Side-chain swaps in a minibinder against a single-stranded DNA-binding protein

The target is a single-stranded DNA-binding protein from a Bacteroidota bacterium: MRGVNKVILMGNVGSDPEIQTLEGGIKLAKFRLATTEGIKDKNGNRITEWHNIVAWRFLGEFCLKYVHKGDLVFIEGRLRTHSWNDANNNKHYKTEVIADTVNIHSKKESPRNNSETSITASVEAPVEPGSSDQSDDLPF

The starting design is a helical minibinder of 88 residues: GEEEDDADPEGLTYEQLMRRLRRIIARSGRADDYPPGDPRALRLLRRLLRQARRVLRVMRRNPRQYPRADRIFAAFFVEYLEEQIRRR

A model of the two together, with the target as the first chain:
Amino acid sequence: MRGVNKVILMGNVGSDPEIQTLEGGIKLAKFRLATTEGIKDKNGNRITEWHNIVAWRFLGEFCLKYVHKGDLVFIEGRLRTHSWNDANNNKHYKTEVIADTVNIHSKKESPRNNSETSITASVEAPVEPGSSDQSDDLPF
Amino acid sequence: GEEEDDADPEGLTYEQLMRRLRRIIARSGRADDYPPGDPRALRLLRRLLRQARRVLRVMRRNPRQYPRADRIFAAFFVEYLEEQIRRR
């Protein structure tokens, strides 16, 4: 296969993850991640980019338990863009980061046992339910 | 074809063991490809649970090689599989 689809982000979680349970009991967690760059807008304010993070199945349940608003997290994943047409036949797009790795850096506001500041979770890219037939024998 | 990951994980390098764990995690999602109530999903999950437990055991026996974060991650996945089996 040619091409690279890799996203690396480090930033702060905007709100506690939201859980969704899909048909068949499949779970995913969604949260927004803020990255603030050195680029300033025309008013001199630093630009904050918001990223839509999706974690499937096990990684989603891991995020639900360990990711909280304000946490500093490191994400590796890949972009997934889906599109749809609205009632007026206008095409819309939404880009999400499908997380493969989540490294959680806890804030030092815990009064005890502050020697460990990170918890790392990593999975291979999970297959989204019903999105495509991703058998192990195809990409090659 | 998960026979490779049924083999005893004793003696694997750190990278090999973590790669095996990641494969087990990825395969666990395939339980969702079966219709509700299909016994193949449960058989798959039980096989993966055995494999995950073996990985966790190696990590616990070798705490200098496998930092606490790795052991917590693996233990949470074992609990996740146990719950997936209970839900079915």

The site centres on a helical stretch of the target, where Phe58, Leu59, Phe62 and Tyr66 offer a hydrophobic surface beside the charged Arg57, Glu61 and Lys65. Neighbouring strands supply residues such as Ile26 and Val102, and the target ends in a long tail rich in serine and acidic residues. The binder faces the site with its second and fourth helices. All structures and binding effects here come from computation rather than experiment.

What happens when I25F puts an aromatic ring on the binder's second helix?

Prediction: The swap is expected to impair binding greatly. The binder's Ile25 rests against target Phe58, whereas the variant has no reliable bound position. Both side chains are hydrophobic, so the likely difficulty is the ring's size and shape.

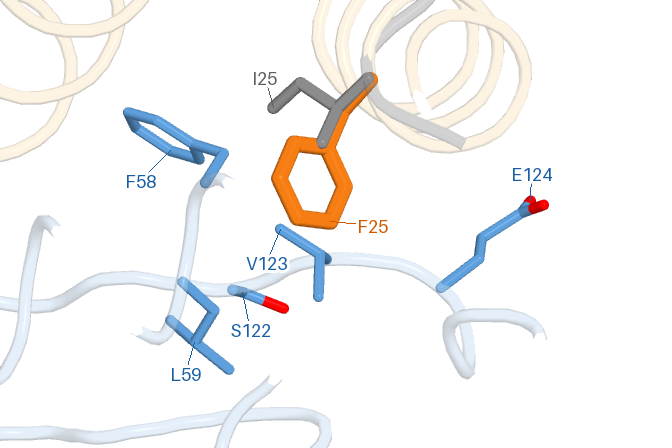
I25F is laid onto the earlier pose, with the old side chain gray, the new one orange, and target residues including Phe58 and Leu59 blue. In every panel, a dashed line is a polar contact in that particular model; some don't hold up in repeat predictions, and the text doesn't count them.

How does R22E, a charge reversal on the same helix, affect binding?

Prediction: It is predicted to be harmless but brings no gain, so the starting design stays. The binder's Arg22 touches Glu124 in the target's tail, while Glu22 touches Ser122 in a shifted pose. This suggests that little depends on the charge here.

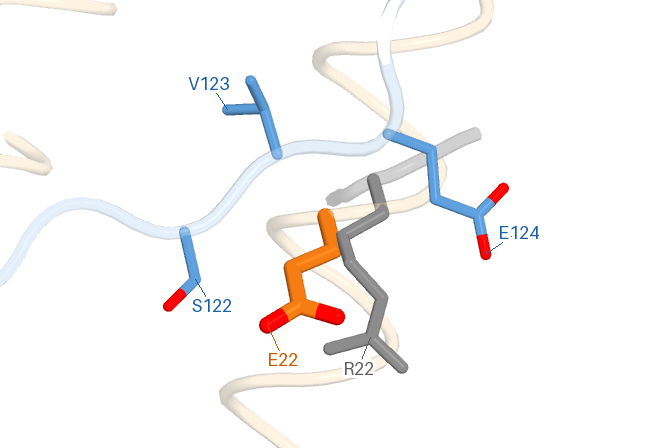
R22E is shown with target Ser122, Val123 and Glu124.

What follows from enlarging one fourth-helix residue and shrinking its neighbour, with F76W and F77V?

Prediction: The pair is predicted to be very harmful. The binder's Phe76 nestles among target Phe58, Glu61, Phe62, Lys65 and Tyr66, and its Phe77 also meets Phe58. The variant cannot be placed with confidence. Tryptophan may crowd the site or valine may leave a gap, but their effects cannot be separated.

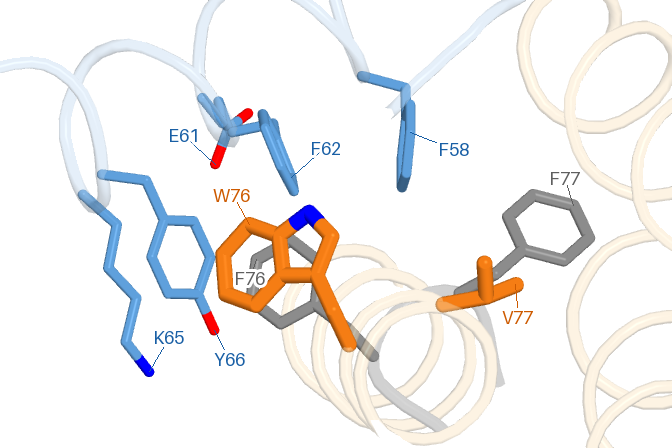
F76W and F77V appear with target Phe58, Glu61, Phe62, Lys65 and Tyr66.

How does a variant fare with D32E on the second helix and R87G on the fourth?

Prediction: These swaps are predicted to impair binding. Like Asp32, the binder's longer Glu32 forms a salt bridge with target Arg57, but it leans on that arginine instead of Ile26. Gly87 gives up a salt bridge to target Glu61, along with a like-charge approach to Lys27. The pose shifts and binder Tyr80 loses Arg57, so several losses could contribute.

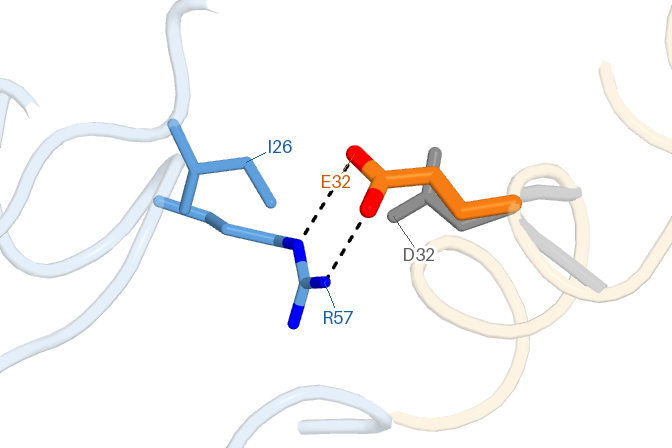
D32E is drawn in the new pose with target Ile26 and Arg57.

What do R68F and Y80V, both on the fourth helix, do together?

Prediction: They are predicted to impair binding severely. The binder's Arg68 only grazes target Glu116, while its Tyr80 lies against Arg57, Phe58 and Glu61. No dependable pose remains. A short valine probably cannot cover the same surface, though R68F may share the blame.

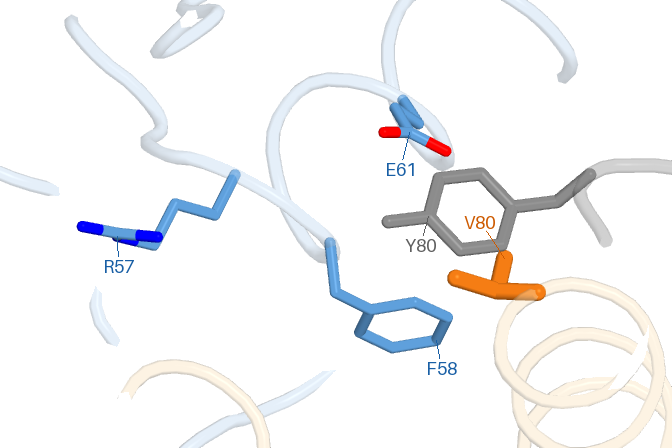
Y80V is shown with target Arg57, Phe58 and Glu61.

What is the effect of G1D, in the loop that begins the binder?

Prediction: It is predicted to improve binding, and this variant becomes the best design so far. Neither Gly1 nor Asp1 keeps a steady hold on the target. The pose shifts and binder Arg22 leaves target Glu124, but the contacts do not explain the gain.

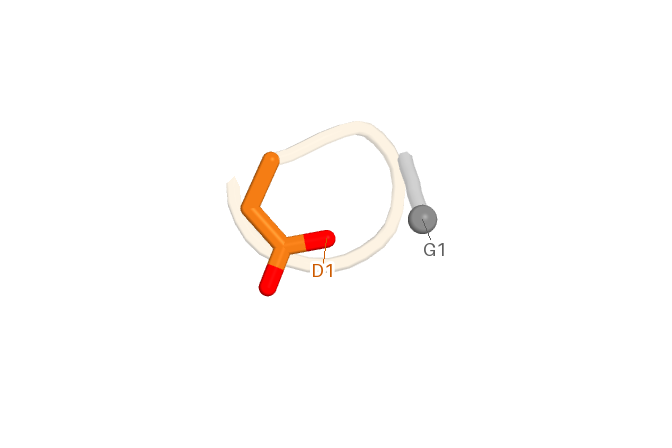
G1D is drawn in the new pose, with no target residue close enough to show.

With Asp1 in place, what comes of adding a hydroxyl through F76Y?

Prediction: The swap is predicted to be harmful. In a shifted pose, the binder's Tyr76 meets the same target residues as Phe76, including Phe58, Phe62 and Tyr66. The hydroxyl may be costly to bury among these rings, or may simply need more room.

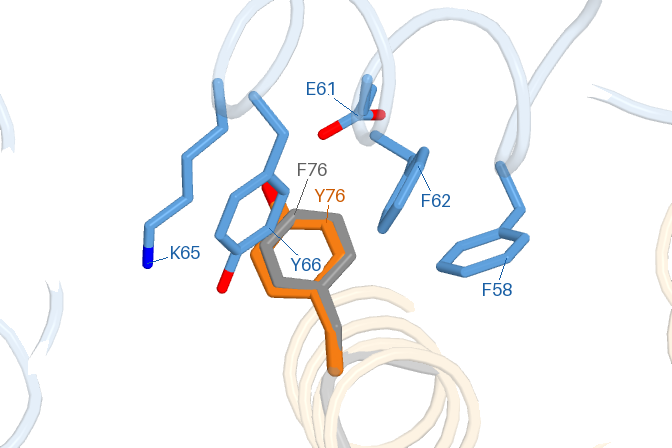
F76Y appears in the new pose with target Phe58, Glu61, Phe62, Lys65 and Tyr66.

What about a small acidic side chain at that position, F76D?

Prediction: This is predicted to impair binding greatly, leaving no trustworthy pose. Aspartate removes the ring that met the target's aromatic residues and would put a negative charge near target Glu61. Both changes plausibly count against it.

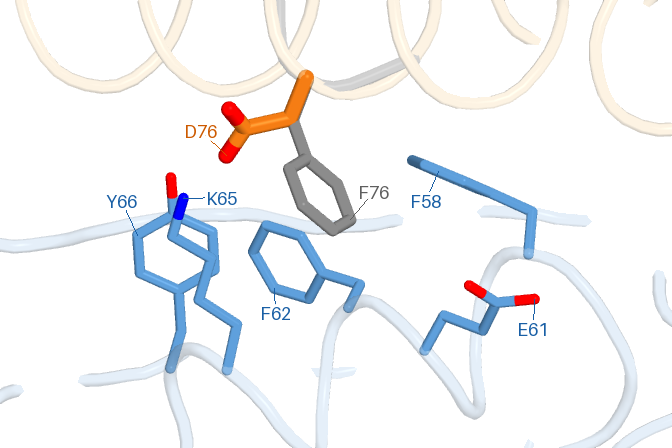
F76D is laid onto the earlier pose beside target Phe58, Glu61, Phe62, Lys65 and Tyr66.

How does the binder respond when Y80F takes a hydroxyl away?

Prediction: Removing it is predicted to impair binding. The binder's Phe80 still touches target Phe58 and Glu61, but the pose shifts and the Arg57 contact disappears. The hydroxyl seems to extend the ring's reach to this polar edge of the site.

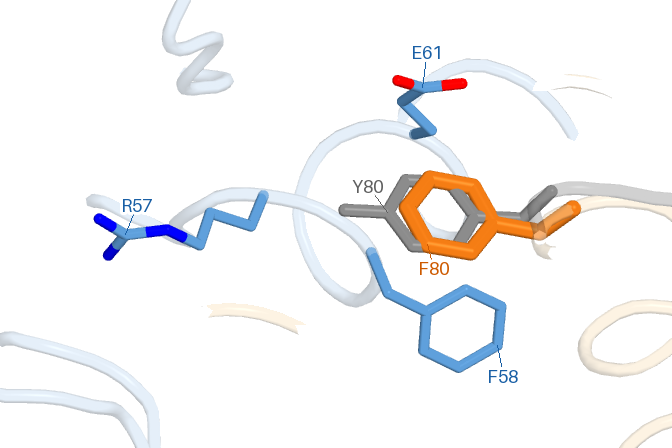
Y80F is shown with target Arg57, Phe58 and Glu61.

What results from Q65R in a binder loop together with F73Q on the fourth helix?

Prediction: The pair is predicted to be helpful, and both swaps are carried forward. Position 65 has no lasting target contact before or after. The binder's Phe73 lies against target Phe58 and Phe62; Gln73 touches Phe58 and Ala121 and hydrogen-bonds to the backbone of Ser122. The pose shifts, and binder Arg22 gains target Val123. An amide that can both pack and hydrogen-bond may suit this spot, although neither swap is tested alone.

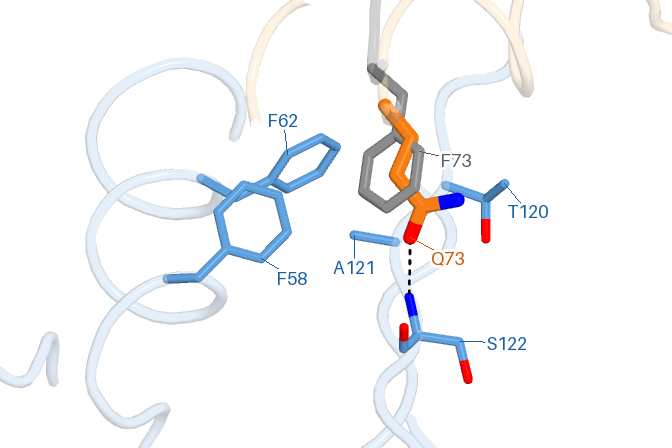
F73Q appears with target Phe58, Phe62, Thr120, Ala121 and Ser122.

How do G29A on the second helix and F77N on the fourth change matters?

Prediction: Together they are predicted to be very harmful. The binder's Ala29 presses on target Arg57, which Gly29 only brushes, and Asn77 still meets Phe58. Binder Glu79 gains a salt bridge to target Lys65, but Ile25, Asp32 and Ile72 lose target Val123, Ile26 and Tyr66, respectively. Asparagine is probably a poor substitute for a ring beside Phe58, and the added methyl may also disturb the fit.

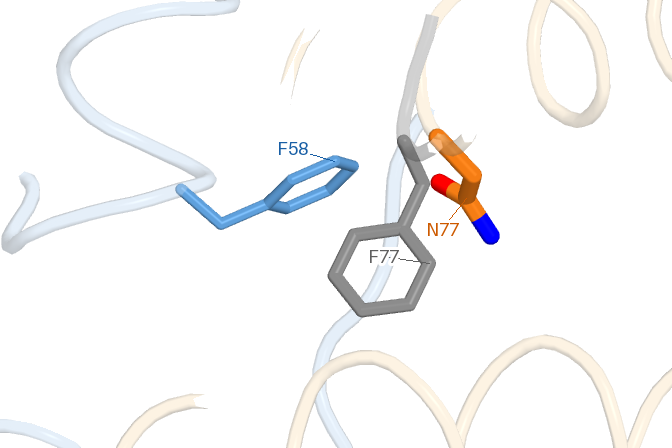
F77N is shown with target Phe58.

What does R68L, trading a charged side chain for a hydrophobic one, do alone?

Prediction: It is predicted to impair binding. Neither residue holds a steady target contact, yet binder Gln73 loses target Phe58. The effect appears indirect, and the contacts do not reveal how it arises.

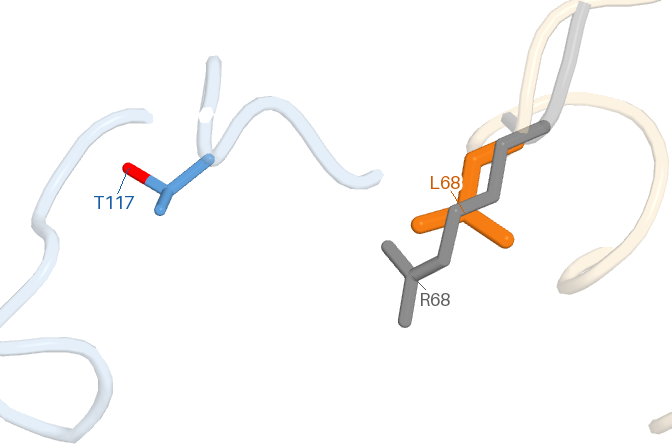
R68L is shown with target Thr117.

What if R68H is combined with F76I?

Prediction: This variant is predicted to impair binding greatly. Position 68 still has no regular partner on the target. The binder's Ile76 keeps target Phe58, Phe62 and Tyr66 but loses Glu61 and Lys65. A branched side chain may fill the space less well than a flat ring, and losing Arg68 may add to the cost.

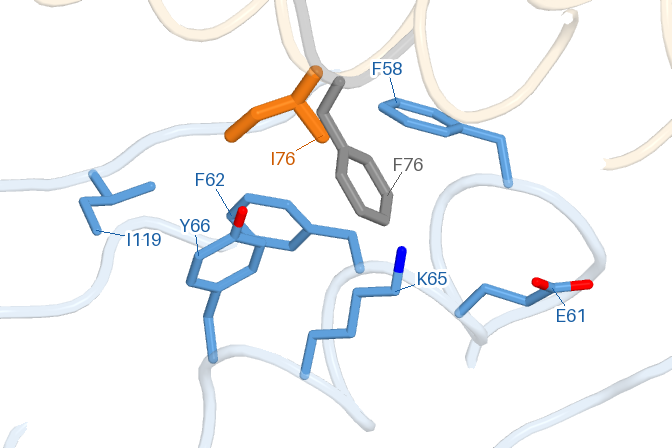
F76I appears with target residues including Phe58, Glu61, Phe62, Lys65 and Tyr66.

How does the flexible side chain introduced by Y80M fare?

Prediction: The swap is predicted to be very harmful. Where the binder's Tyr80 spans target Arg57, Phe58 and Glu61, methionine yields no convincing pose. Hydrophobic character alone is apparently too little here.

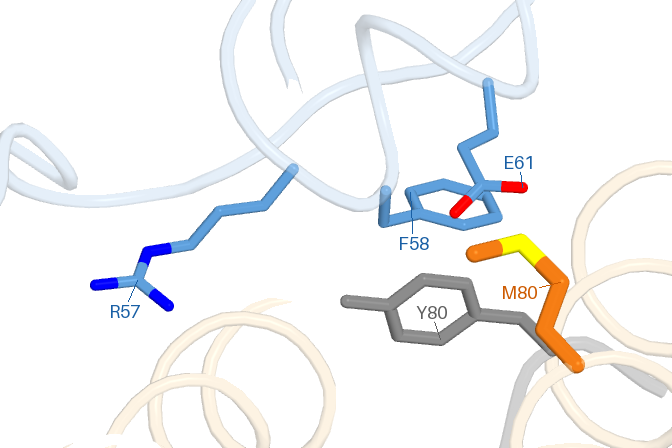
Y80M is shown with target Arg57, Phe58 and Glu61.

What happens when E82R reverses a charge on the fourth helix?

Prediction: The reversal is predicted to improve binding and joins the best design so far. Neither Glu82 nor Arg82 contacts the target steadily. In the shifted pose, binder Gln73 gains target Phe62 and a hydrogen bond to the backbone of Val102, while Arg22 and Ile25 release their contacts around tail residues Ser122 and Val123. Added positive charge may suit the acidic tail, but no persistent salt bridge supports that idea.

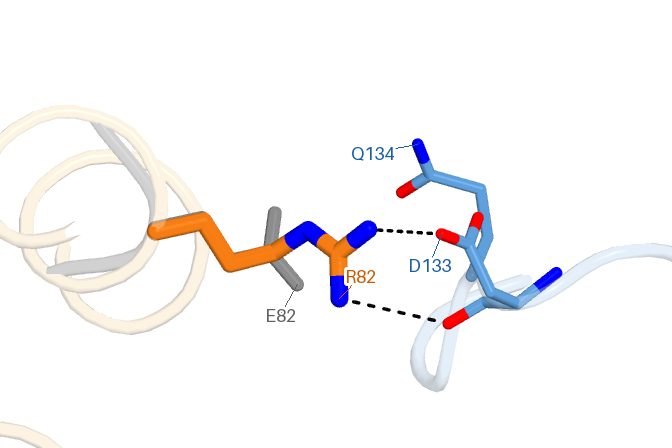
E82R is drawn in the new pose with target Asp133 and Gln134.

What does an amide side chain do at position 80, in Y80Q?

Prediction: It is predicted to impair binding severely. The packing of binder Tyr80 against target Arg57, Phe58 and Glu61 gives way to an uncertain placement. Glutamine can hydrogen-bond, but polarity without the ring seems insufficient.

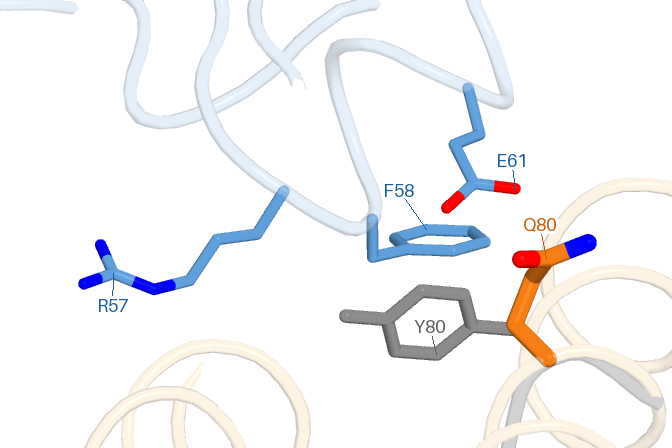
Y80Q is laid onto the earlier pose beside target Arg57, Phe58 and Glu61.

How does the design fare with E79D and R82E on the fourth helix?

Prediction: The pair is predicted to be harmful. Neither position has a stable target contact before or after. Binder Gln73 loses target Phe62 and the Val102 hydrogen bond, while Arg22, Ile25 and Gln73 settle against the tail. This largely undoes the shift seen with E82R, which points to position 82, though E79D may contribute.

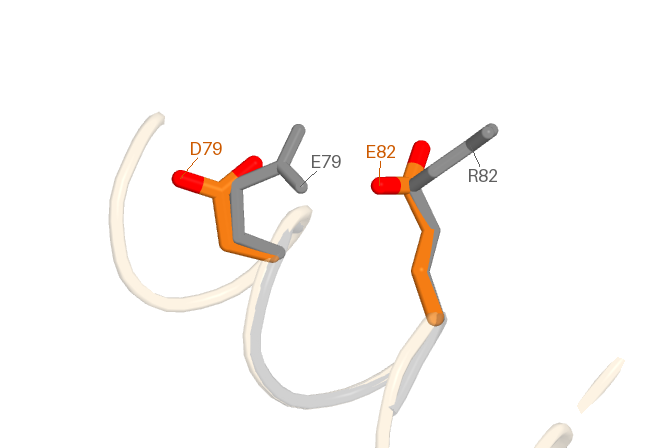
R82E and E79D are drawn in the new pose, with no target residue close enough to show.

What follows when F76M and F77M replace neighbouring rings with methionines?

Prediction: The swaps are predicted to impair binding. The binder takes a different pose, in which Met76 keeps target Phe58, Phe62, Lys65 and Tyr66 but loses Glu61, and Met77 stays on Phe58. Flexible chains may preserve some hydrophobic packing without matching the fit of the rings.

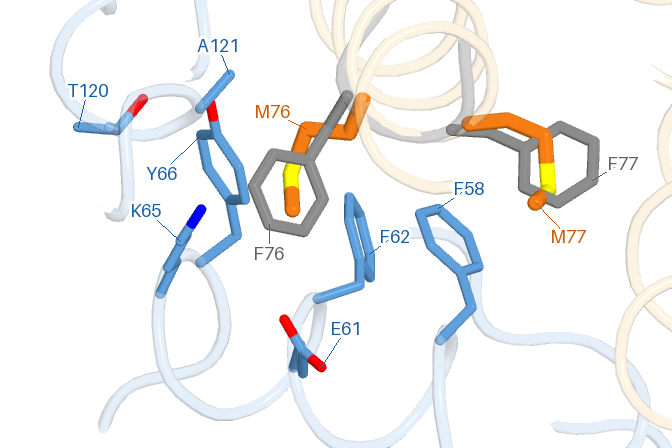
F76M and F77M appear in the new pose with target residues including Phe58, Phe62 and Tyr66.

What is the effect of a positive charge at position 76, in F76R?

Prediction: It is predicted to be very harmful. In a different pose, the binder's Arg76 touches target Phe58 and Tyr66, loses Glu61 and Phe62, and brings its charge close to Lys65. Repulsion and poorer hydrophobic packing are both likely causes.

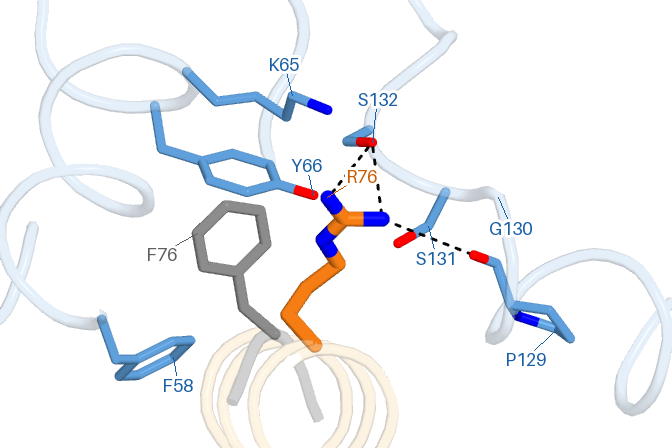
F76R is shown with target residues including Phe58, Lys65 and Tyr66.

The best design overall carries G1D, Q65R, F73Q and E82R, and is predicted to bind far better than the start, with a confidently modelled interface: DEEEDDADPEGLTYEQLMRRLRRIIARSGRADDYPPGDPRALRLLRRLLRQARRVLRVMRRNPRRYPRADRIQAAFFVEYLREQIRRR

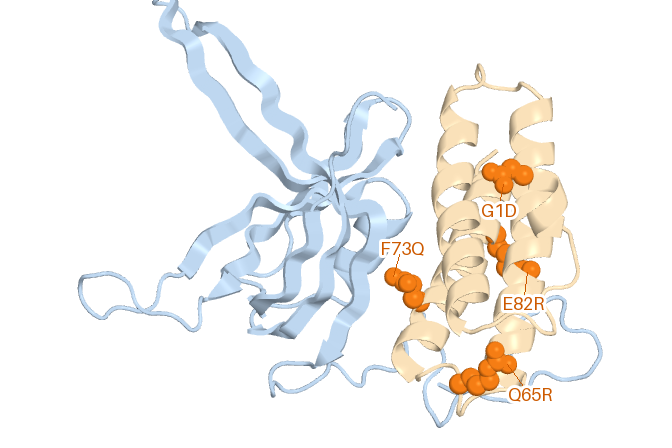
The final complex shows the target in pale blue, the binder in pale orange, and side chains that differ from the start as orange spheres.

The predictions favor a binder that surrounds target Phe58 with Ile25, Gln73, Phe76, Phe77 and Tyr80. At position 76 they prefer a plain phenylalanine ring among the target's aromatic residues, with a hydroxyl costly and either charge much more so. At position 80 they prefer tyrosine, whose ring seems to matter most and whose hydroxyl appears to help it reach target Arg57. Phe77 looks worth keeping, although it is only ever changed alongside another residue.

Around that core, the favored design has Ile72 against target Tyr66, Asp32 touching Ile26 and paired with Arg57, and Gln73 hydrogen-bonded to the backbone of Val102. The predictions also favor the binder's Asp1, Arg68 and Arg82, despite their lack of steady target contacts. They argue against a bulky ring at position 25, and against trading the aromatic side chains at 76, 77 and 80 for small, flexible or charged ones.